Client: The target is aspartate 1-decarboxylase: MLRQFLMAKIHGGTVTRCDLNYEGSCGLGEELLQASGIRPLEKVLVLNVSTGNRLETYAIRSATRGEIALNGAAARYASPGDKVIIIAFAILSDSEIATHRARILILNDRNQIKSAKLQRVSAR

The starting antibody Fv is: VH: EVQLVESGGGLVQPGGSLRLSCAASGFTYNNNYMHWVRQAPGKGLEWVASIRLSKGSTSYADSVKGRFTISADTSKNTAYLQMNSLRAEDTAVYYCAREKDTSSKRVPNDYYLAYWGQGTLVTVSS VL: DIQMTQSPSSLSASVGDRVTITCRASQSITKALAWYQQKPGKAPKLLIYSASSLQSGVPSRFSGSRSGTDFTLTISSLQPEDFATYYCQQTFSDKRTFGQGTKVEIK

Computed backbone of the complex, before any changes:
């Protein structure tokens, strides 16, 4: 049996750029990719806390440090300065659940990592 | 011209309190962060605290959390460091520093301390 | 927290020497590293940002490089004004940590 579990959560992100003329994606700065474990082309859910909107897209690497960009059609879901939560999920077999650790990042208002923790799936 | 001027240092007994000020001039943007960095005599640099001047967002080193409070008065472009329950190991030169400013108004930008004040000495002893 | 370990803690060198200072991060910090120079009685001065980018007004004899979690500051030909203490600082997280410093002394 395969079950979906949280893989990574980036909490408190601030949208830095919206680019309607680029391919639909969520651009993430290198520090955010590294700390979250999200890889380019990986599916992400973007929850816009400022507007209540949500969307599914994929991550890309941004060369700009601390960037959280919403590109293409995703750019219609946000404005620069909006607060977002970025979530990625893992599909786990039963044998993988006990060792799985979700990466949870809390960002400051400049998208620097304020805290980072690993959270295991509880037995209960 | 960018200038940072610290004030408020001095001699204080253990358990006492002191308030440092850092006045900034020559900046045209409010989205900058002010930092306090200290250096004990003969020792290296230690980051102490930071604040975003326009929003009051703060962070602290573990060594000072709960004892020191950073604040800002944006109308005066000034940051403050309230130091309570001072200990001998808090003896240091306290520098204020400001991050490299860019012409971009994007929320995250540069995080490097390009501007430093001259420092103010805090001595904690009996 | 991210620890930054500098080496050596001090070195002696002559004018004209090539000097290399190393800073190691306890985890990957990507390129989020700065180098500072501090002369006795003075505030630190930013030399290098983003691991290898030279700050405006800094002489070209200073350079920075990265290999994984190891960062290097190089002075290609030491000058009399370069005798100082050098610090690295990570800016990957909001709790910015400095290395313990490297003192460069005249031989």
């Amino acid at each position: 049996m395969l079950r979906q579990f949280l893989m990574a959560k980036i909490h408190g992100g601030t949208v830095t750029r919206c680019d309607l003329n680029y391919e639909g994606s969520c651009g993430l700065g290198e520090e955010l990719l590294q700390a979250s474990g999200i890889r380019p082309l990986e599916k992400v859910l973007v929850l816009n806390v400022s507007t209540g909107n949500r969307l599914e897209t994929y991550a890309i690497r941004s060369a700009t440090r601390g960037e959280i960009a919403l590109n293409g059609a995703a750019a219609r879901y946000a404005s620069p300065g909006d607060k977002v939560i970025i979530i990625a999920f893992a599909i786990l077999s039963d044998s993988e659940i006990a060792t799985h650790r979700a990466r949870i990042l809390i960002l400051n208002d400049r998208n620097q990592i304020k805290s980072a923790k690993l959270q295991r799936v509880s037995a209960r | 011209e960018v200038q940072l001027v610290e004030s408020g240092g001095g001699l204080v007994q253990p358990g006492g309190s002191l308030r440092l000020s850092c006045a900034a001039s020559g900046f045209t943007y409010n989205n900058n962060y002010m930092h306090w960095v200290r250096q004990a005599p003969g020792k290296g640099l230690e980051w102490v605290a930071s604040i975003r001047l326009s929003k009051g967002s703060t962070s602290y080193a573990d060594s000072v959390k709960g004892r020191f409070t950073i604040s800002a008065d944006t109308s005066k472009n000034t940051a403050y460091l309230q130091m309570n329950s001072l200990r001998a190991e808090d003896t240091a030169v306290y520098y204020c520093a400001r991050e490299k400013d860019t012409s971009s108004k994007r929320v995250p930008n540069d995080y490097y301390l390009a501007y430093w004040g001259q420092g103010t000495l805090v001595t904690v002893s009996s | 927290d991210i620890q930054m370990t500098q080496s050596p803690s001090s070195l002696s060198a002559s004018v004209g020497d090539r000097v290399t200072i190393t800073c190691r991060a306890s985890q990957s910090i990507t390129k989020a590293l700065a180098w500072y120079q501090q002369k006795p009685g003075k505030a630190p001065k930013l030399l290098i940002y983003s691991a290898s980018s030279l700050q405006s007004g800094v002489p070209s004899r200073f350079s920075g490089s990265r290999s994984g979690t190891d960062f290097t500051l190089t002075i290609s030909s030491l000058q009399p004004e370069d005798f100082a203490t050098y610090y690295c600082q990570q800016t990957f997280s909001d709790k910015r940590t400095f290395g313990q410093g490297t003192k460069v002394e005249i031989k």

Consultant: All structures and binding effects here come from computation, not measurement.

Client: Numbering each chain sequentially, is VL R96K a replacement I'd regret ordering?

Consultant: Not really; predicted binding is about unchanged. Lysine, like arginine, puts a positive charge near target R110, so any repulsion presumably remains. VH R52 also stops packing against target D109. The starting design remains the parent, the one we build on.

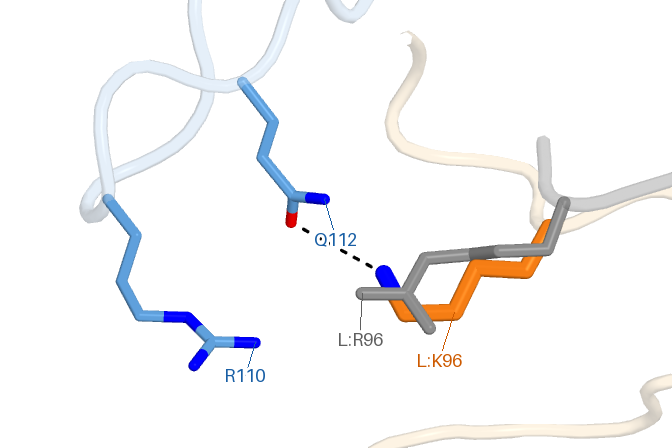
VL R96K beside target R110 and Q112, with the old side chain gray, the new one orange and target residues blue. These views use one predicted model apiece and draw its polar contacts as dashes; a bond that most other predictions lack is treated as absent in the text.

Client: Estimate whether VH R52H/R106T/P108S with VL T91Y improves, impairs or maintains binding.

Consultant: It likely impairs it greatly, leaving no reliable pose. In the parent, VH R52 and R106 form salt bridges with target D109 and E67, VH P108 rests on target G66, and VL T91 hydrogen-bonds to target R65 and Q112. No single replacement can be blamed.

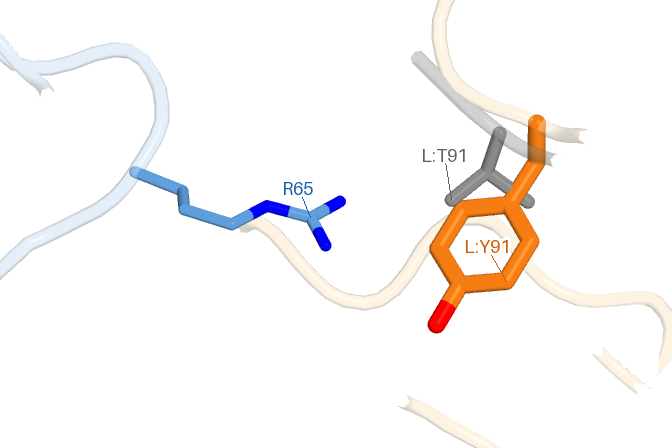
VL T91Y beside target R65.

Client: Is VL F92I likely to strengthen binding?

Consultant: No, it is predicted to weaken it. The phenylalanine lies against target E31, A35 and I113. The variant's pose is uncertain, but a smaller, branched side chain may cover that patch less well than a flat ring.

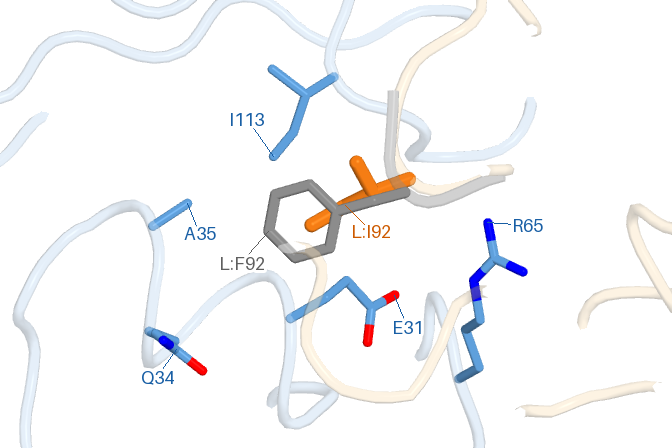
VL F92I among target E31, Q34, A35 and I113.

Client: Is VL D94W a poorer binder than the parent?

Consultant: Yes, far poorer in the prediction, with no dependable pose. The aspartate pairs backbone to backbone with target I113 and sits against target K114. Tryptophan may be too bulky there, and it removes a negative charge beside a lysine.

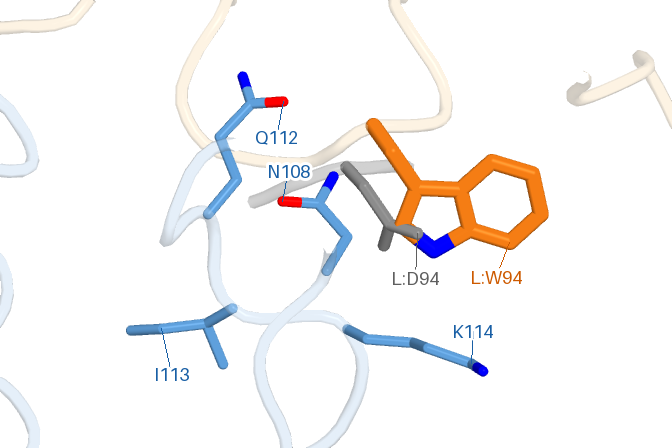
VL D94W near target Q112, I113 and K114.

Client: Would I regret ordering VH Y33K/S57T/D110Y/Y112L?

Consultant: Probably; predicted binding gets much worse. All four original residues make hydrogen bonds: VH Y33 and S57 to target D109, VH D110 through its backbone to target R110, and VH Y112 to target R65. The variant cannot be placed confidently, and the individual effects are inseparable.

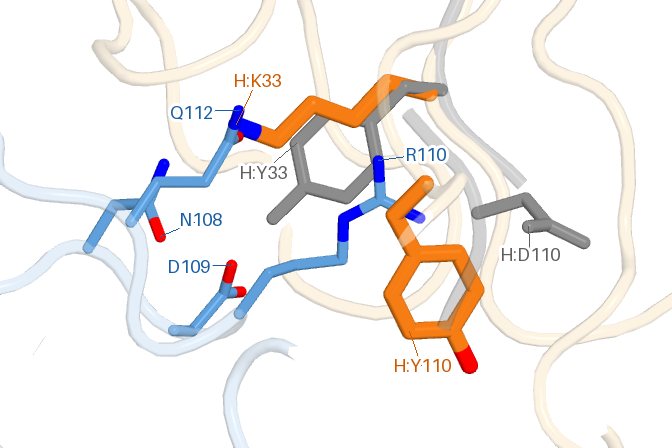
VH Y33K/D110Y, laid onto the parent's pose, near target D109 and R110.

Client: What is your estimate for VH Y112F?

Consultant: It is expected to impair binding. Phenylalanine keeps the ring but lacks the hydroxyl for hydrogen bonding to target R65. That may be the cost, though the new pose is too uncertain to tell.

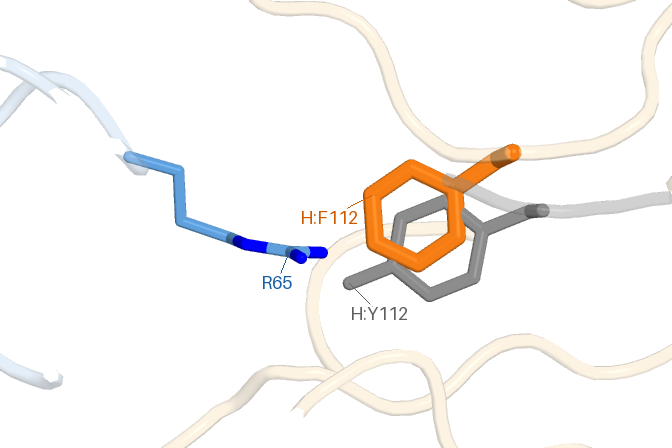
VH Y112F beside target R65.

Client: Is VH Y112L with VL S28A/T91G/R96S likely to strengthen binding?

Consultant: No, modelled binding weakens sharply, and no clear pose emerges. This step removes side chains that hydrogen-bond to target R65, trims one touching target Q34, and drops the like charge near target R110. Losing the grip on R65 is one possible cause.

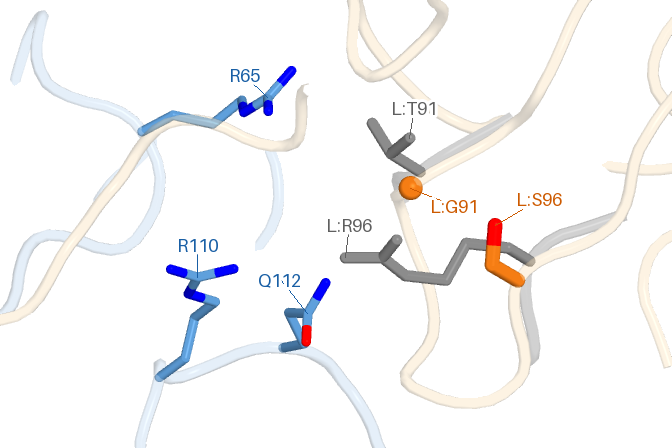
VL T91G/R96S near target R65, R110 and Q112.

Client: Is VH Y33H a poorer binder than the parent?

Consultant: Yes, it is predicted to be much poorer. The tyrosine hydrogen-bonds to target D109 while leaning on target R110. Histidine may be too short to do both, although its placement is unreliable.

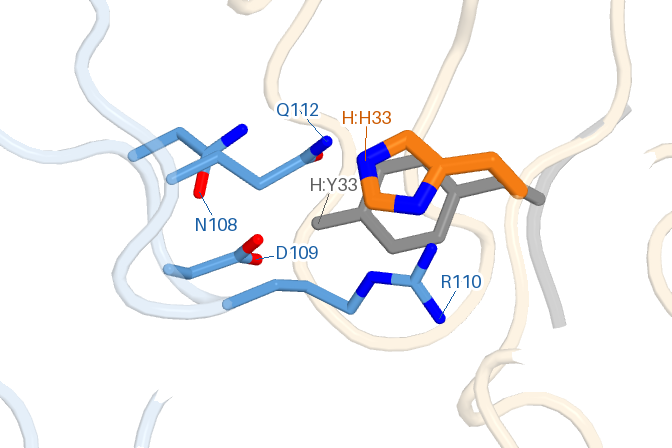
VH Y33H, laid onto the parent's pose, near target D109 and R110.

Client: Would I regret ordering VL S93I?

Consultant: No, predicted binding improves greatly. Serine only grazes target Q112 and I113, whereas isoleucine packs against I113 and makes a backbone hydrogen bond to Q112. The hydrophobic contact plausibly steadies CDR-L3 against this target loop. This becomes the parent.

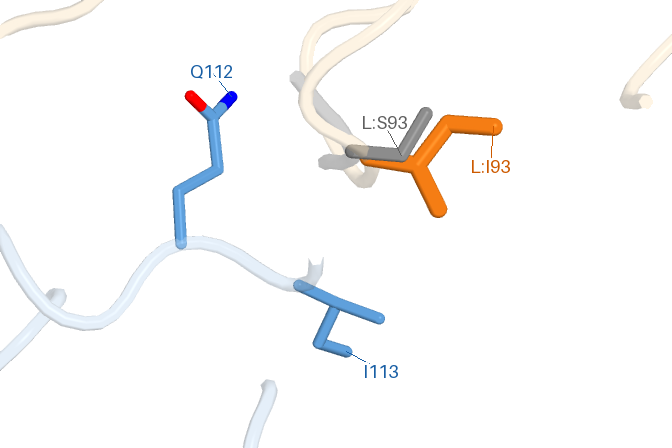
VL S93I beside target Q112 and I113.

Client: Does VL D94Y improve, impair or maintain binding?

Consultant: It likely impairs it severely. Tyrosine only skims the target, losing the backbone pairing with target I113, and VL T91 and I93 lose their backbone bonds to target Q112. As with tryptophan, a large uncharged side chain seems a poor fit.

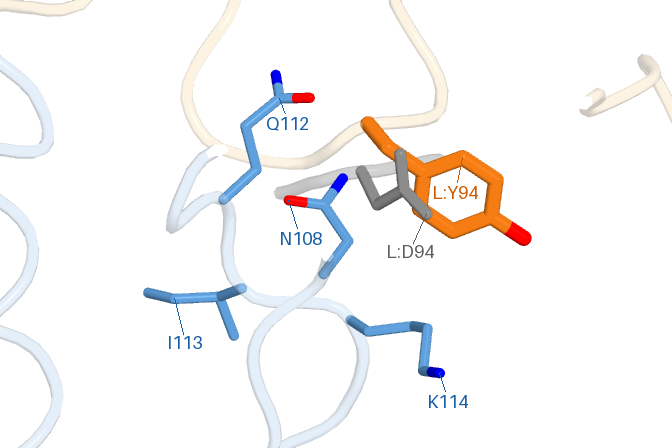
VL D94Y near target N108, Q112, I113 and K114.

Client: Is VL F92R likely to strengthen binding?

Consultant: No, expect much weaker binding. The parent's ring covers target E31, Q34, A35 and I113, while arginine yields no trustworthy pose. Despite the nearby glutamate, a positive charge apparently cannot replace that packing.

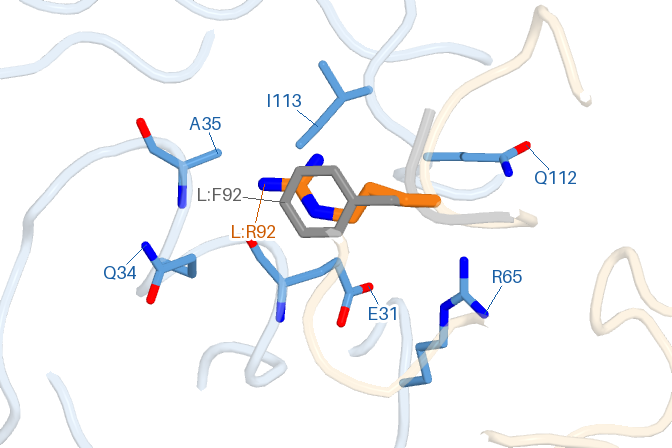
VL F92R, laid onto the parent's pose, among target E31, Q34, A35 and I113.

Client: Is VL T91N a poorer binder than the parent?

Consultant: No, it is a better binder in the prediction, and it is carried forward. Asparagine keeps threonine's hydrogen bonds to target R65 and Q112. Elsewhere, VH V107 gains packing against target T14 and R110, while VH Y112 loses its bond to target R65, so that bond appears dispensable here. These contacts don't clearly explain the gain.

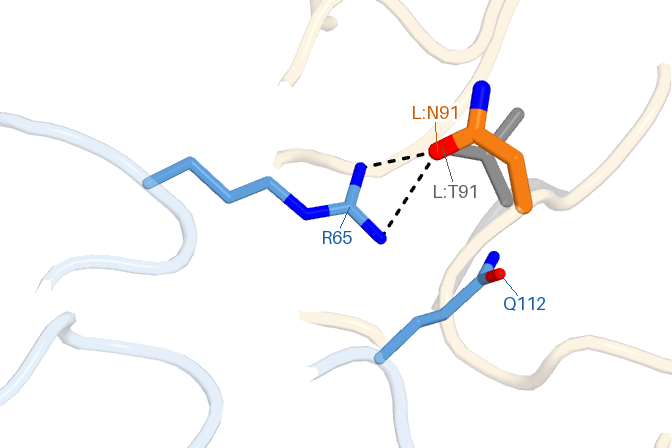
VL T91N beside target R65 and Q112.

Client: Is VL D94L something I'd regret ordering?

Consultant: Probably; computed binding gets far worse. Leucine keeps the contacts with target I113 and K114, and VH gains some with target N108 and R110. However, VH V107 leaves target T14, and VL N91 and I93 lose their backbone bonds to target Q112, echoing the tyrosine variant. Aspartate's small size or charge may help seat its neighbours.

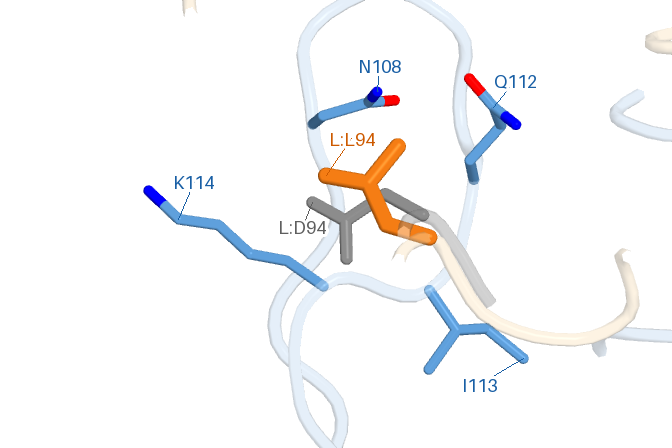
VL D94L near target N108, Q112, I113 and K114.

Client: Estimate what VL A32G does to binding.

Consultant: It likely impairs it greatly. Either residue only brushes target R65, so direct contact explains little. VL T30 loses its packing against target E31, and VH V107 against target T14, perhaps because glycine loosens CDR-L1 and shifts the fit.

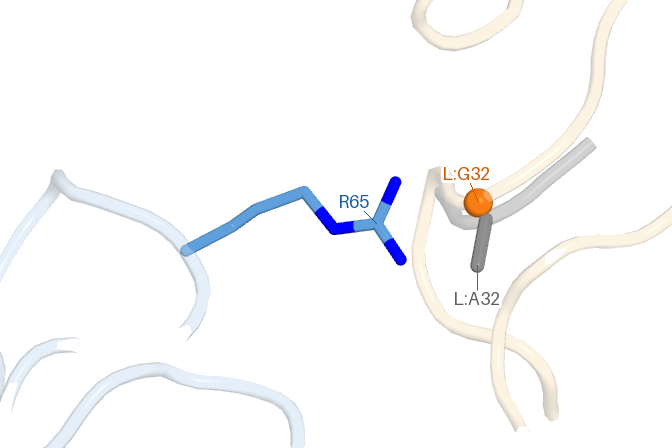
VL A32G beside target R65.

Client: Is VH M34A/R52N with VL S28N/A32S likely to strengthen binding?

Consultant: Yes, that is the prediction, and all four replacements join the parent. VL S32 now hydrogen-bonds to target E31 and R65. VL N28 adds a hydrogen bond to target Q34, which VL F92 also contacts again. VH N52 gives up arginine's salt bridge but hydrogen-bonds to target D109, and VH K55 gains packing there. VH position 34 has no steady target contact before or after. The new polar bonds may help, but this step isolates none of them.

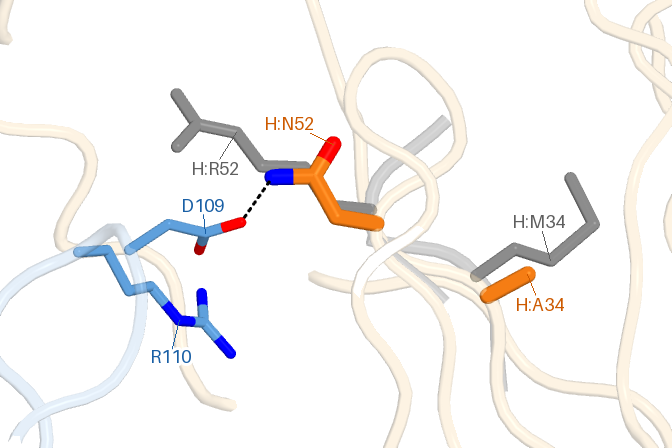
VH M34A/R52N with target D109 and R110.

Client: Is VL F92G a poorer binder than this parent?

Consultant: Yes, far poorer as modelled, without a settled pose. Glycine has no side chain to cover target E31, Q34, A35 and I113. Together with isoleucine and arginine, it suggests that this patch needs the aromatic ring.

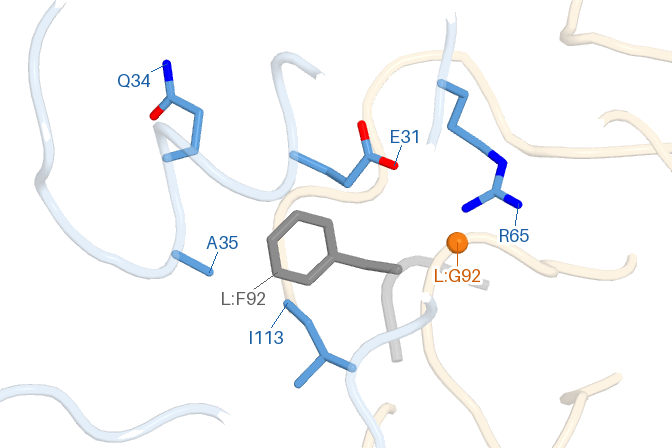
VL F92G among target E31, Q34, A35 and I113.

Client: Would I regret ordering VH R106Y?

Consultant: Not really; predicted binding is about the same, so the parent stays. Arginine lies against target R17 despite their like charges, while tyrosine rests on target P80 and G81. VL F92 also loses its contact with target Q34. The gains and losses may cancel.

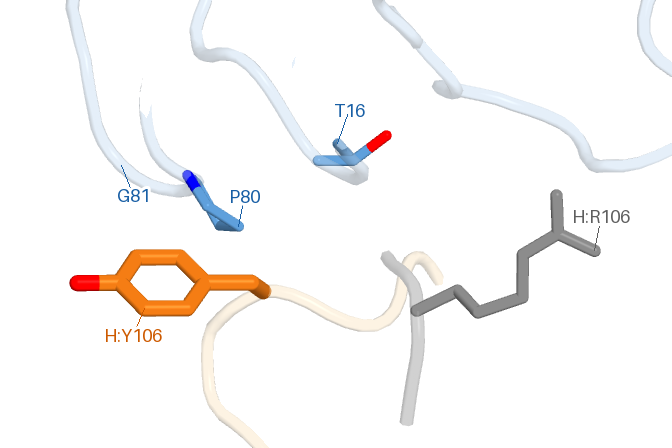
VH R106Y near target T16, P80 and G81, with the parent laid onto the new pose.

Client: Which design is best overall?

Consultant: The one carrying VH M34A/R52N and VL S28N/A32S/T91N/S93I. It is predicted to bind far better than the start, with a confidently modelled interface.

Its sequence is: VH: EVQLVESGGGLVQPGGSLRLSCAASGFTYNNNYAHWVRQAPGKGLEWVASINLSKGSTSYADSVKGRFTISADTSKNTAYLQMNSLRAEDTAVYYCAREKDTSSKRVPNDYYLAYWGQGTLVTVSS VL: DIQMTQSPSSLSASVGDRVTITCRASQNITKSLAWYQQKPGKAPKLLIYSASSLQSGVPSRFSGSRSGTDFTLTISSLQPEDFATYYCQQNFIDKRTFGQGTKVEIK

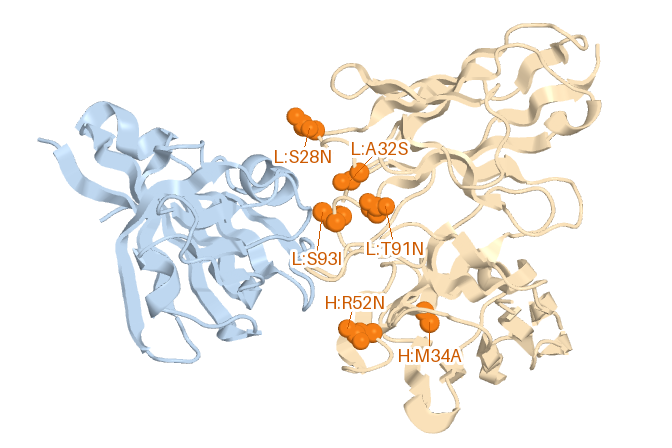
The whole final complex, with the target pale blue, the binder pale orange and side chains that differ from the start as orange spheres.

Client: What does this target want from a binder?

Consultant: The predictions favor a CDR-L3 seated closely against target Q112 and I113 through backbone hydrogen bonds. That means a compact polar asparagine at VL 91, also bonding to target R65; phenylalanine at VL 92, spanning the target helix and I113; a hydrophobic isoleucine at VL 93; and a small, acidic aspartate at VL 94.

Around that core, they favor tyrosine at VH 33 against target D109 and R110. The best design also offers D109 hydrogen bonds from VH N52 and S57, pairs R110 with the acidic VH E99, and lays VH Y111 across target R65, R110 and Q112. Small polar side chains at VL 28, 30 and 32 bond to the target helix at E31 and Q34, though the replacements at VL 28, VL 32 and VH 52 are supported only as part of a group.

The predictions argue against larger hydrophobic residues at VL 94, losing the ring at VL 92, glycine at VL 32, histidine at VH 33 and, at least in the starting design, phenylalanine at VH 112. Lysine at VL 96 and tyrosine at VH 106 appear tolerated, but bring no expected gain.